Engineer: The target is an mRNA interferase from the Terrabacteria group, and the binder is a 75-residue minibinder.

Target sequence: MTDDAPSLQRGAIVWVDLDPTAGREQRGTRPALVVSSTDYLSSVRDLAIVVPLTSVDRRWPHHVLVEGERTGLARSSFAMTEQPRTISTTRIARRTGTAGTDTMRHVDQWLRDFLGRGRERL

Starting binder: SDEMRELFEQFMNVARLVFQFNDEPPELLERFERMYEAFKADPSSFDIEAFKEVGKRVRHRRFKEVIDEFIEAVQ

A model of the two together, with the target as the first chain:
């Protein structure tokens, strides 16, 4: 077991370096929401699946408003559930907070519905 | 407009994800792709009635919600 840093957890709000060649202060990091299970993250520590966040409200039903007591976000932000991405955890520049359970439930519903049959719930 | 182009691009990201993992008729995605390419080449070419026709054939319930929102945003 490592004792270096706290394990990344599902629901963590992180800032991710998406362009390794760009300057960090202007282009390098974007907020994202960790959607991998905490058990997976503990077992496979070098990878995470995230969805990116945007502060732009386009009113899409699948862009889920990120809420919670300690999100660490300065502005209203929306999880773009159509864009799940696997990243190396070495691209995580910092962690700022955690999304609430209602937010994670809505995000999970959209992810499941996109990746499975939309009628399976009937 | 740039906003409309971004909305259409975001719509297409959802469409591609849904069609990759669900049993929708593949020609529906092809029609969405062609409408998107035509829109990028000439935004005034967007035919909302043709888009609605394709959308009516989609069976995936949650994707239909995204289709309905796109239609509302462009009307």
């Amino acid at each position: 077991m490592t004792d270096d840093a706290p394990s990344l957890q599902r629901g963590a709000i992180v800032w991710v370096d998406l362009d390794p060649t760009a300057g960090r202060e202007q282009r390098g990091t974007r907020p994202a929401l960790v959607v991998s299970s905490t058990d997976y993250l503990s077992s496979v520590r070098d990878l995470a699946i995230v969805v990116p966040l945007t502060s732009v409200d386009r009113r899409w039903p699948h862009h889920v408003l990120v809420e919670g007591e300690r999100t660490g976000l300065a502005r209203s932000s929306f999880a773009m559930t159509e864009q799940p991405r696997t990243i190396s955890t070495t691209r995580i520049a910092r962690r700022t907070g955690t999304a609430g359970t209602d937010t994670m439930r809505h995000v999970d519903q959209w992810l499941r519905d996109f990746l499975g049959r939309g009628r399976e719930r009937l | 407009s740039d906003e409309m182009r971004e909305l259409f691009e975001q719509f297409m990201n959802v469409a591609r994800l849904v069609f990759q993992f669900n049993d929708e008729p593949p020609e529906l995605l092809e029609r969405f792709e062609r409408m998107y390419e035509a829109f990028k080449a000439d935004p005034s070419s967007f035919d909302i009635e043709a888009f609605k026709e394709v959308g009516k054939r989609v069976r995936h319930r949650r994707f239909k919600e995204v289709i309905d929102e796109f239609i509302e945003a462009v009307q």

Where does the binder sit?

Analyst: Its first and fourth helices cover a site that includes the target's Arg58 to His63, Met80 to Pro84, and Gln109 to Gly116. The first two stretches are mostly loop, and the third is mostly helix. Every structure and binding effect we discuss is computed, not measured.

Engineer: What verdict would you give the binder mutation Arg62→Tyr?

Analyst: Unfavourable; predicted binding goes down. Arg62, on helix 4, lies against the target's Trp110 and Asp113 and forms a salt bridge with the aspartate. Tyrosine has no positive charge to offer, which may explain the loss, though its own placement is too uncertain to describe. Arg62 stays.

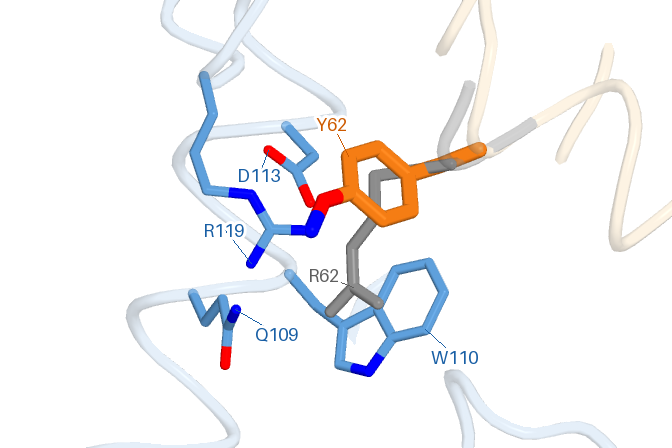
Arg62→Tyr near the target's Trp110 and Asp113, with the old side chain in gray, the new one in orange and target residues in blue. Here and below, any dashes link polar atoms that lie close in one sampled model; a bond that most other predictions lack is treated as absent in the text.

Engineer: Verdict on Arg61→Pro?

Analyst: Neutral in the predictions. Arg61, at the start of helix 4, only grazes the target's Gly118, Arg119 and Leu122, and proline only grazes its Arg117. There seems little to lose, and a helix often tolerates proline at its beginning. The mutation is not kept.

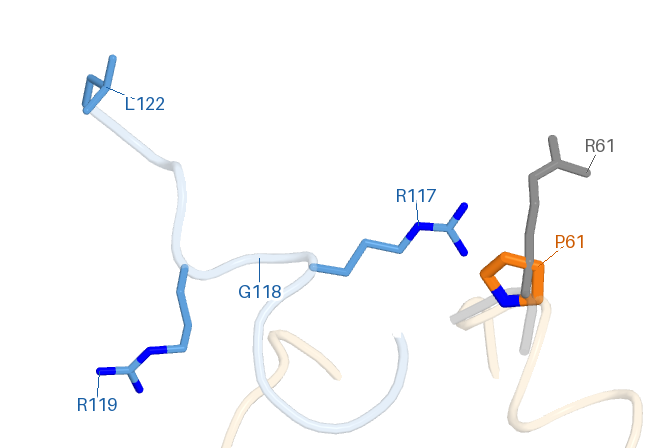
Arg61→Pro with the target's Arg117, Gly118, Arg119 and Leu122.

Engineer: Is the Glu69→Ala variant a better binder than the best design so far?

Analyst: Yes, it is predicted to be far better. Glu69, on helix 4, rests against the target's Arg59, Trp60 and Pro61 without forming a salt bridge. Alanine keeps the contacts with Trp60 and Pro61. A methyl group probably suits those rings better than a carboxylate, which is costly to pull away from water. Ala69 is carried forward.

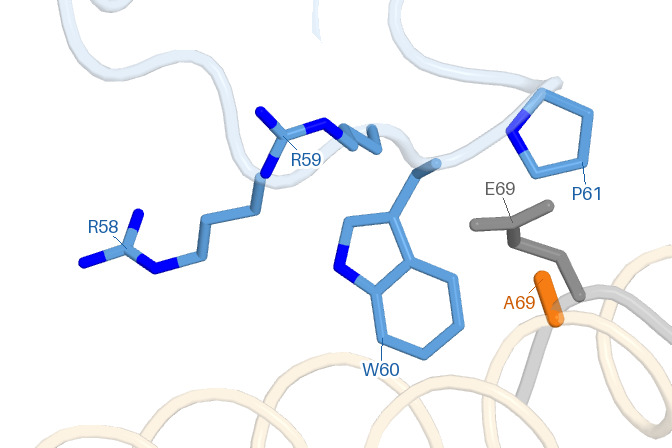
Glu69→Ala with the target's Arg59, Trp60 and Pro61.

Engineer: I only have budget for variants that improve binding. Does Phe21→Tyr qualify?

Analyst: It qualifies; computed binding goes up. At this helix 1 position, either ring leans on the target's Leu115. The added hydroxyl has no evident partner, so the contacts don't explain the gain. Tyr21 joins Ala69 in the best design so far.

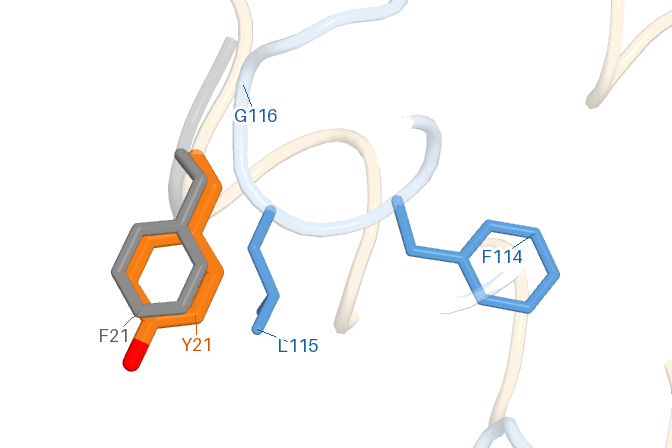
Phe21→Tyr with the target's Phe114, Leu115 and Gly116.

Engineer: How does Phe11→Arg affect recognition of the target?

Analyst: Predicted recognition suffers badly. Phe11, on helix 1, sits against the target's Trp60, while the arginine cannot be placed reliably. Putting a charge where a hydrophobic ring was may disturb that patch or the binder's own packing. Phe11 remains.

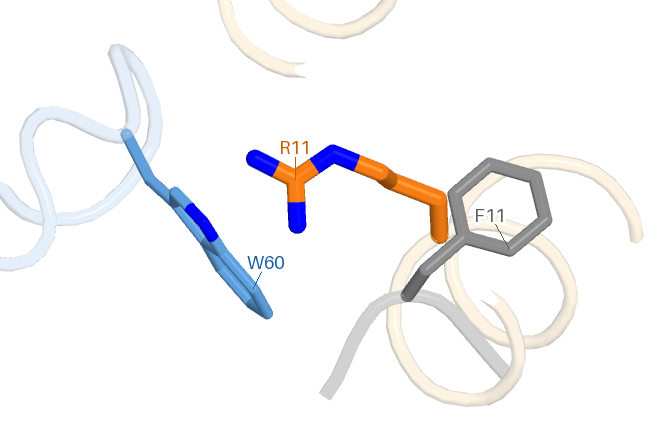
Phe11→Arg with the target's Trp60.

Engineer: How would you judge Glu6→Arg for binding?

Analyst: Neutral; modelled binding is flat. Glu6, on helix 1, touches the target's Arg58. Arginine still touches it and brings a like charge close, while the binder's Glu3 gains a salt bridge to Arg58. The repulsion and the new attraction may cancel. Glu6 is retained.

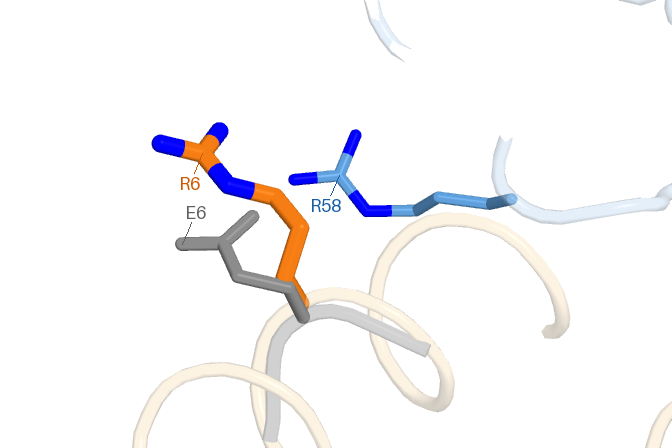
Glu6→Arg with the target's Arg58.

Engineer: Your verdict on His60→Asn?

Analyst: Detrimental, by prediction. His60, in a binder loop, both nestles against the target's Asp113 and hydrogen-bonds to its backbone. Asparagine keeps the bond but loses the packing, which suggests that the ring's fit matters as well. His60 stays.

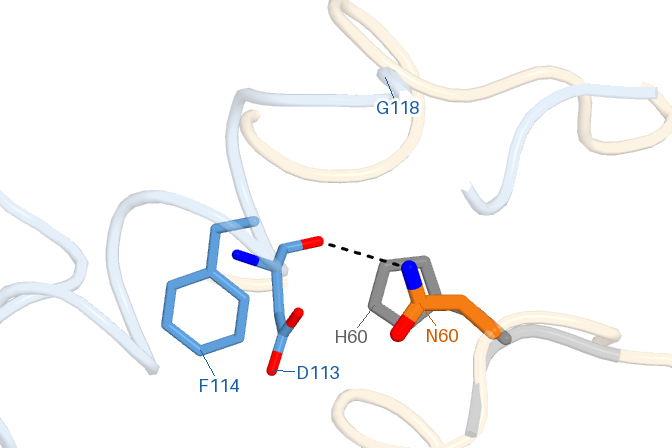
His60→Asn with the target's Asp113, Phe114 and Gly118.

Engineer: Does Leu7→Arg make a better binder than the best design so far?

Analyst: Yes, it is expected to bind better. Leu7, on helix 1, contacts the target's Arg58 and Trp60. Arginine gives up Trp60 but stays against Arg58 and hydrogen-bonds to its backbone. The binder's Glu3 also gains packing and a salt bridge with Arg58.

On the other side, the two arginines put like charges close together, as do the binder's Glu6 and the target's Glu25, and the binder's Val66 loses contact with the target's Trp110. The new polar interactions apparently outweigh those costs. Arg7 is carried forward.

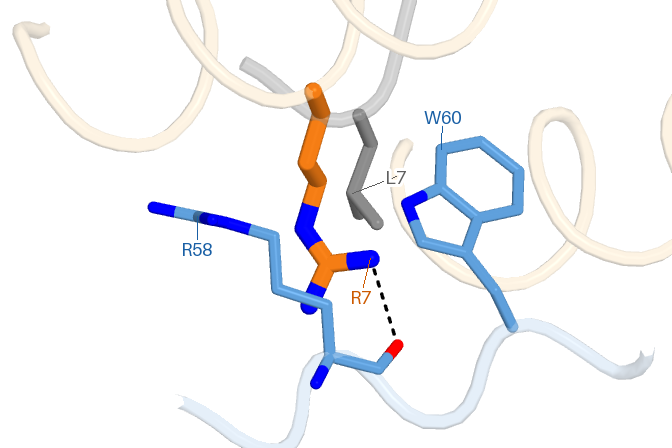
Leu7→Arg with the target's Arg58 and Trp60.

Engineer: Does His60→Tyr qualify as an improvement?

Analyst: It doesn't; predicted binding falls. Tyrosine trades both of the histidine's interactions with the target's Asp113 for packing and a hydrogen bond with its Arg121. Nearby, the target's Trp110 regains the binder's Val66 but loses its Glu65. As with asparagine, the packing against Asp113 is gone, a plausible common cause. His60 is retained.

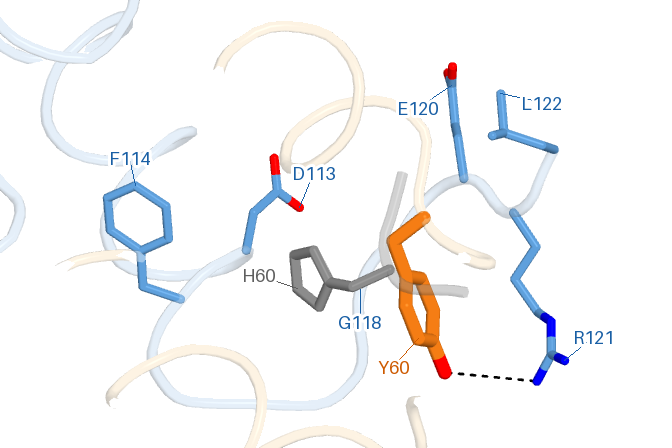
His60→Tyr with the target's Asp113, Phe114 and Arg121.

Engineer: What does Phe11→Leu do to recognition?

Analyst: It looks essentially the same in the predictions. In this design Phe11 only brushes the target's Trp60, as does leucine. The binder's Arg7 picks up contact with Trp60, and its Asn13 with the target's Glu82, without a net benefit. Set beside the arginine result, this suggests that position 11 needs hydrophobic character more than an aromatic ring. Phe11 stays.

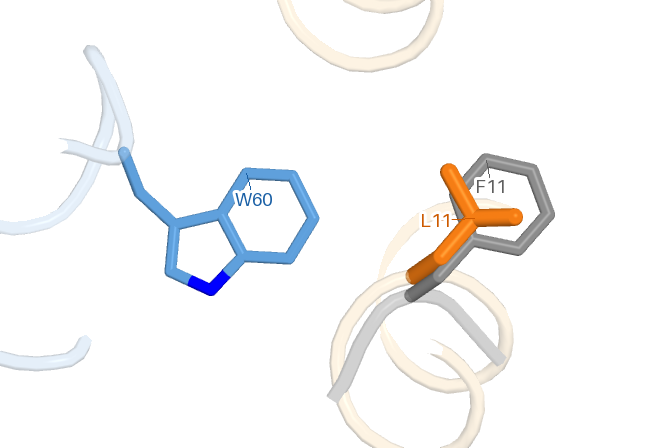
Phe11→Leu with the target's Trp60.

Engineer: What verdict would you give Arg62→His?

Analyst: Unfavourable; computed binding drops. Histidine still lies against the target's Trp110 and Asp113, but a hydrogen bond replaces the salt bridge, and the binder's Glu65 loses contact with Trp110. Histidine and tyrosine are both largely uncharged, so the two results point to a preference for a positive charge facing Asp113. Arg62 remains.

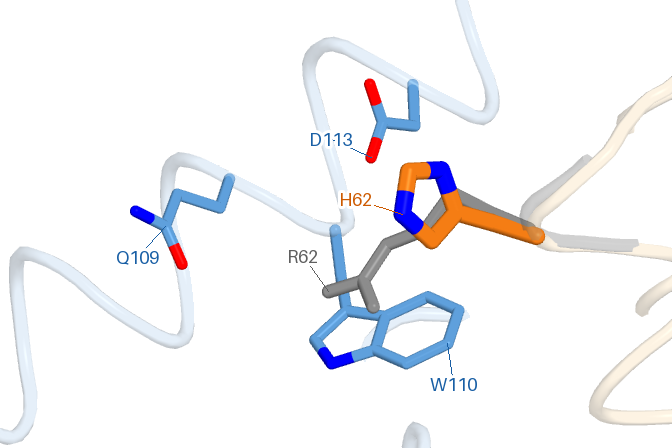
Arg62→His with the target's Gln109, Trp110 and Asp113.

Engineer: Verdict on Leu17→Val?

Analyst: Strongly detrimental to predicted binding. Leu17 reaches from helix 1 to the target's Glu82, Phe114 and Leu115, whereas the shorter valine hardly meets them. The binder's Glu3 also loses its packing against the target's Arg58, although its Glu6 is no longer near the target's Glu25. The likeliest cause is an underfilled, largely hydrophobic patch, and valine is also less suited to a helix. Leu17 stays.

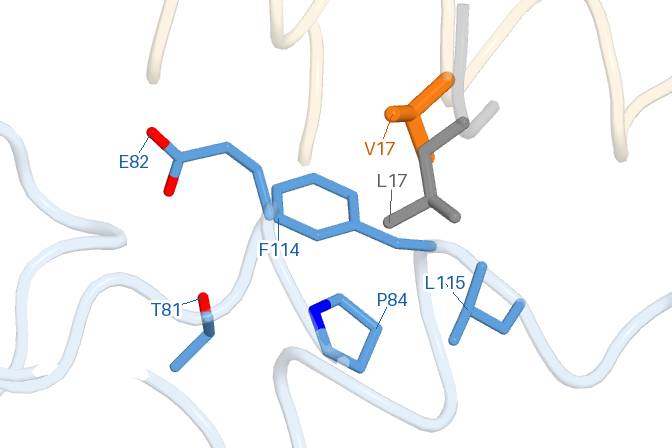
Leu17→Val with the target's Glu82, Phe114 and Leu115.

Engineer: Is the Glu3→Gln version better than the best design so far?

Analyst: No, it is modelled as a poorer binder. Glu3, on helix 1, touches the target's Arg58 and forms a salt bridge with it. Glutamine, similar in size but neutral, makes no lasting target contact. The binder's Glu6 takes over the bridge, its Arg7 no longer holds a like charge near Arg58, and its Arg7 and Val66 gain contacts with the target's Trp60 and Trp110, respectively. That seems not to make up for losing the acid at position 3, so Glu3 is kept.

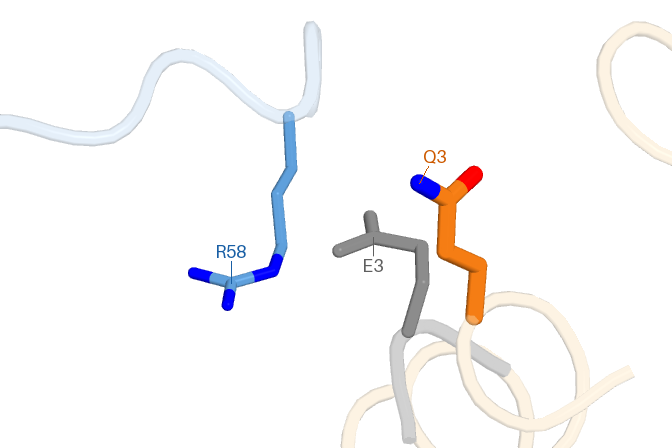
Glu3→Gln with the target's Arg58.

Engineer: Does Asn22→Ser earn a place in the budget?

Analyst: It doesn't; predicted binding is flat. Asn22, in a binder loop, hydrogen-bonds to the backbone of the target's Phe114. Serine has no consistent contact with the target, while the binder's Val66 regains the target's Trp110. Either the hydrogen bond is worth little or that packing offsets its loss. Asn22 remains.

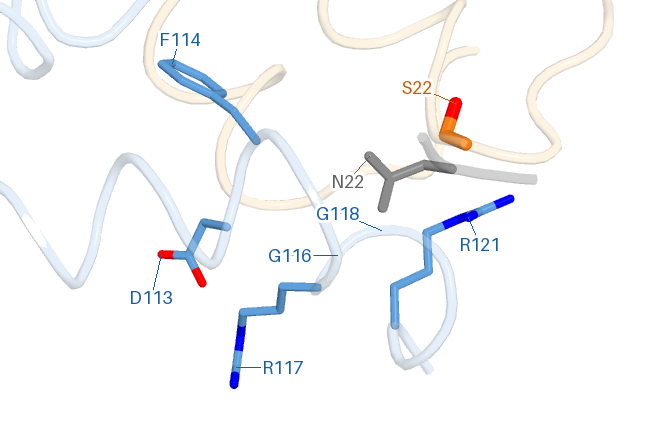
Asn22→Ser with the target's Asp113, Phe114 and Gly116.

Engineer: What is the effect of Val14→Ala on recognition?

Analyst: Recognition is predicted to improve. Val14, on helix 1, touches the target's His62, Glu82 and Phe114, and alanine keeps only Glu82. However, the binder's Asn13, Leu17 and Val66 gain contacts with the target's Gln83, Pro84 and Phe114, respectively. The smaller side chain may let the surrounding surfaces settle closer together. Ala14 is carried forward.

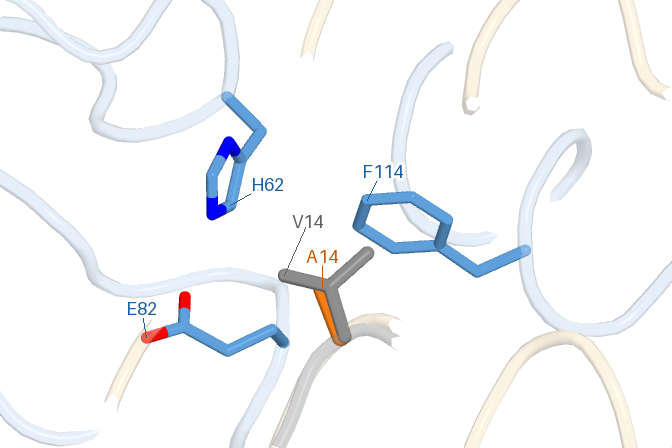
Val14→Ala with the target's His62, Glu82 and Phe114.

Engineer: With Ala14 in place, how would you judge Arg61→Pro?

Analyst: Neutral; computed binding holds level. Neither arginine nor proline keeps a stable hold on the target here, which fits a position at the fringe of the interface. Arg61 stays.

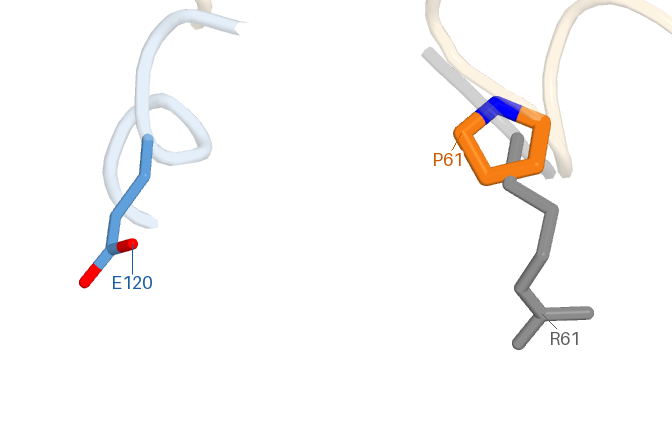
Arg61→Pro with the target's Glu120.

Engineer: And the verdict on Phe11→Leu in this background?

Analyst: Neutral, as predicted before. Phe11 now rests against the target's Trp60, which leucine only skims. The binder's Asn13 and Ala14 gain contacts with the target's Glu82 and Phe114, respectively, while its Gln10 loses one with the target's Arg58. These shifts may balance out, and Phe11 is retained.

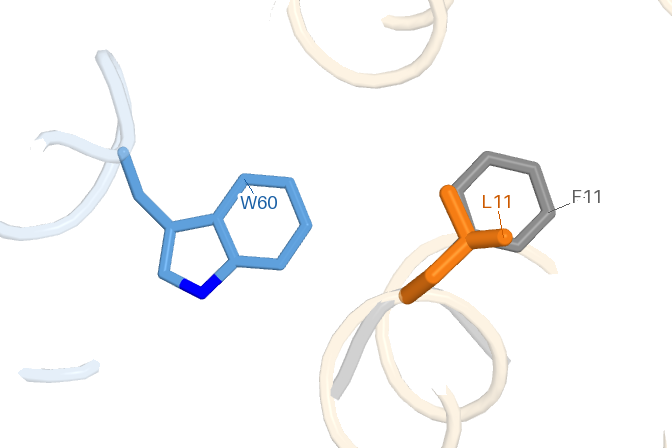
Phe11→Leu with the target's Trp60.

Engineer: Which design comes out best overall?

Analyst: The one combining Leu7→Arg, Val14→Ala, Phe21→Tyr and Glu69→Ala. It is predicted to bind far better than the start, and its interface is modelled with confidence.

Final binder: SDEMRERFEQFMNAARLVFQYNDEPPELLERFERMYEAFKADPSSFDIEAFKEVGKRVRHRRFKEVIDAFIEAVQ

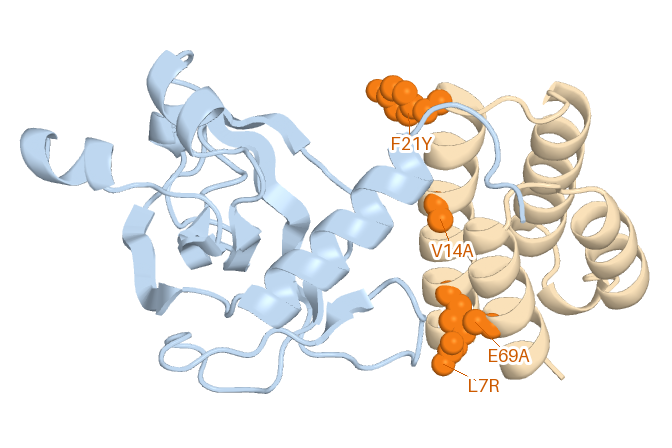
The whole final complex, with the target in pale blue, the binder in pale orange and the side chains that differ from the start as orange spheres.

Engineer: So what does this target want from a binder?

Analyst: The predictions favour hydrophobic side chains of well-matched size. The binder's Leu17 reaches the target's Phe114 and Leu115, and tyrosine is preferred to phenylalanine at binder position 21. Beside the target's Trp60, binder position 11 accepts phenylalanine or leucine. At binder positions 14 and 69, the small alanine is favoured.

Around those contacts, they favour specific polar partners. For the target's Arg58, the binder's Glu3 supplies a salt bridge and its Arg7 a hydrogen bond to the backbone. For the target's Asp113, the binder's Arg62 and His60 play the same two roles.

On the binder, the predictions argue against removing the charge at 3 or 62, shortening Leu17, replacing His60 with asparagine or tyrosine, and putting arginine at 11 or glutamate at 69, next to the target's Trp60.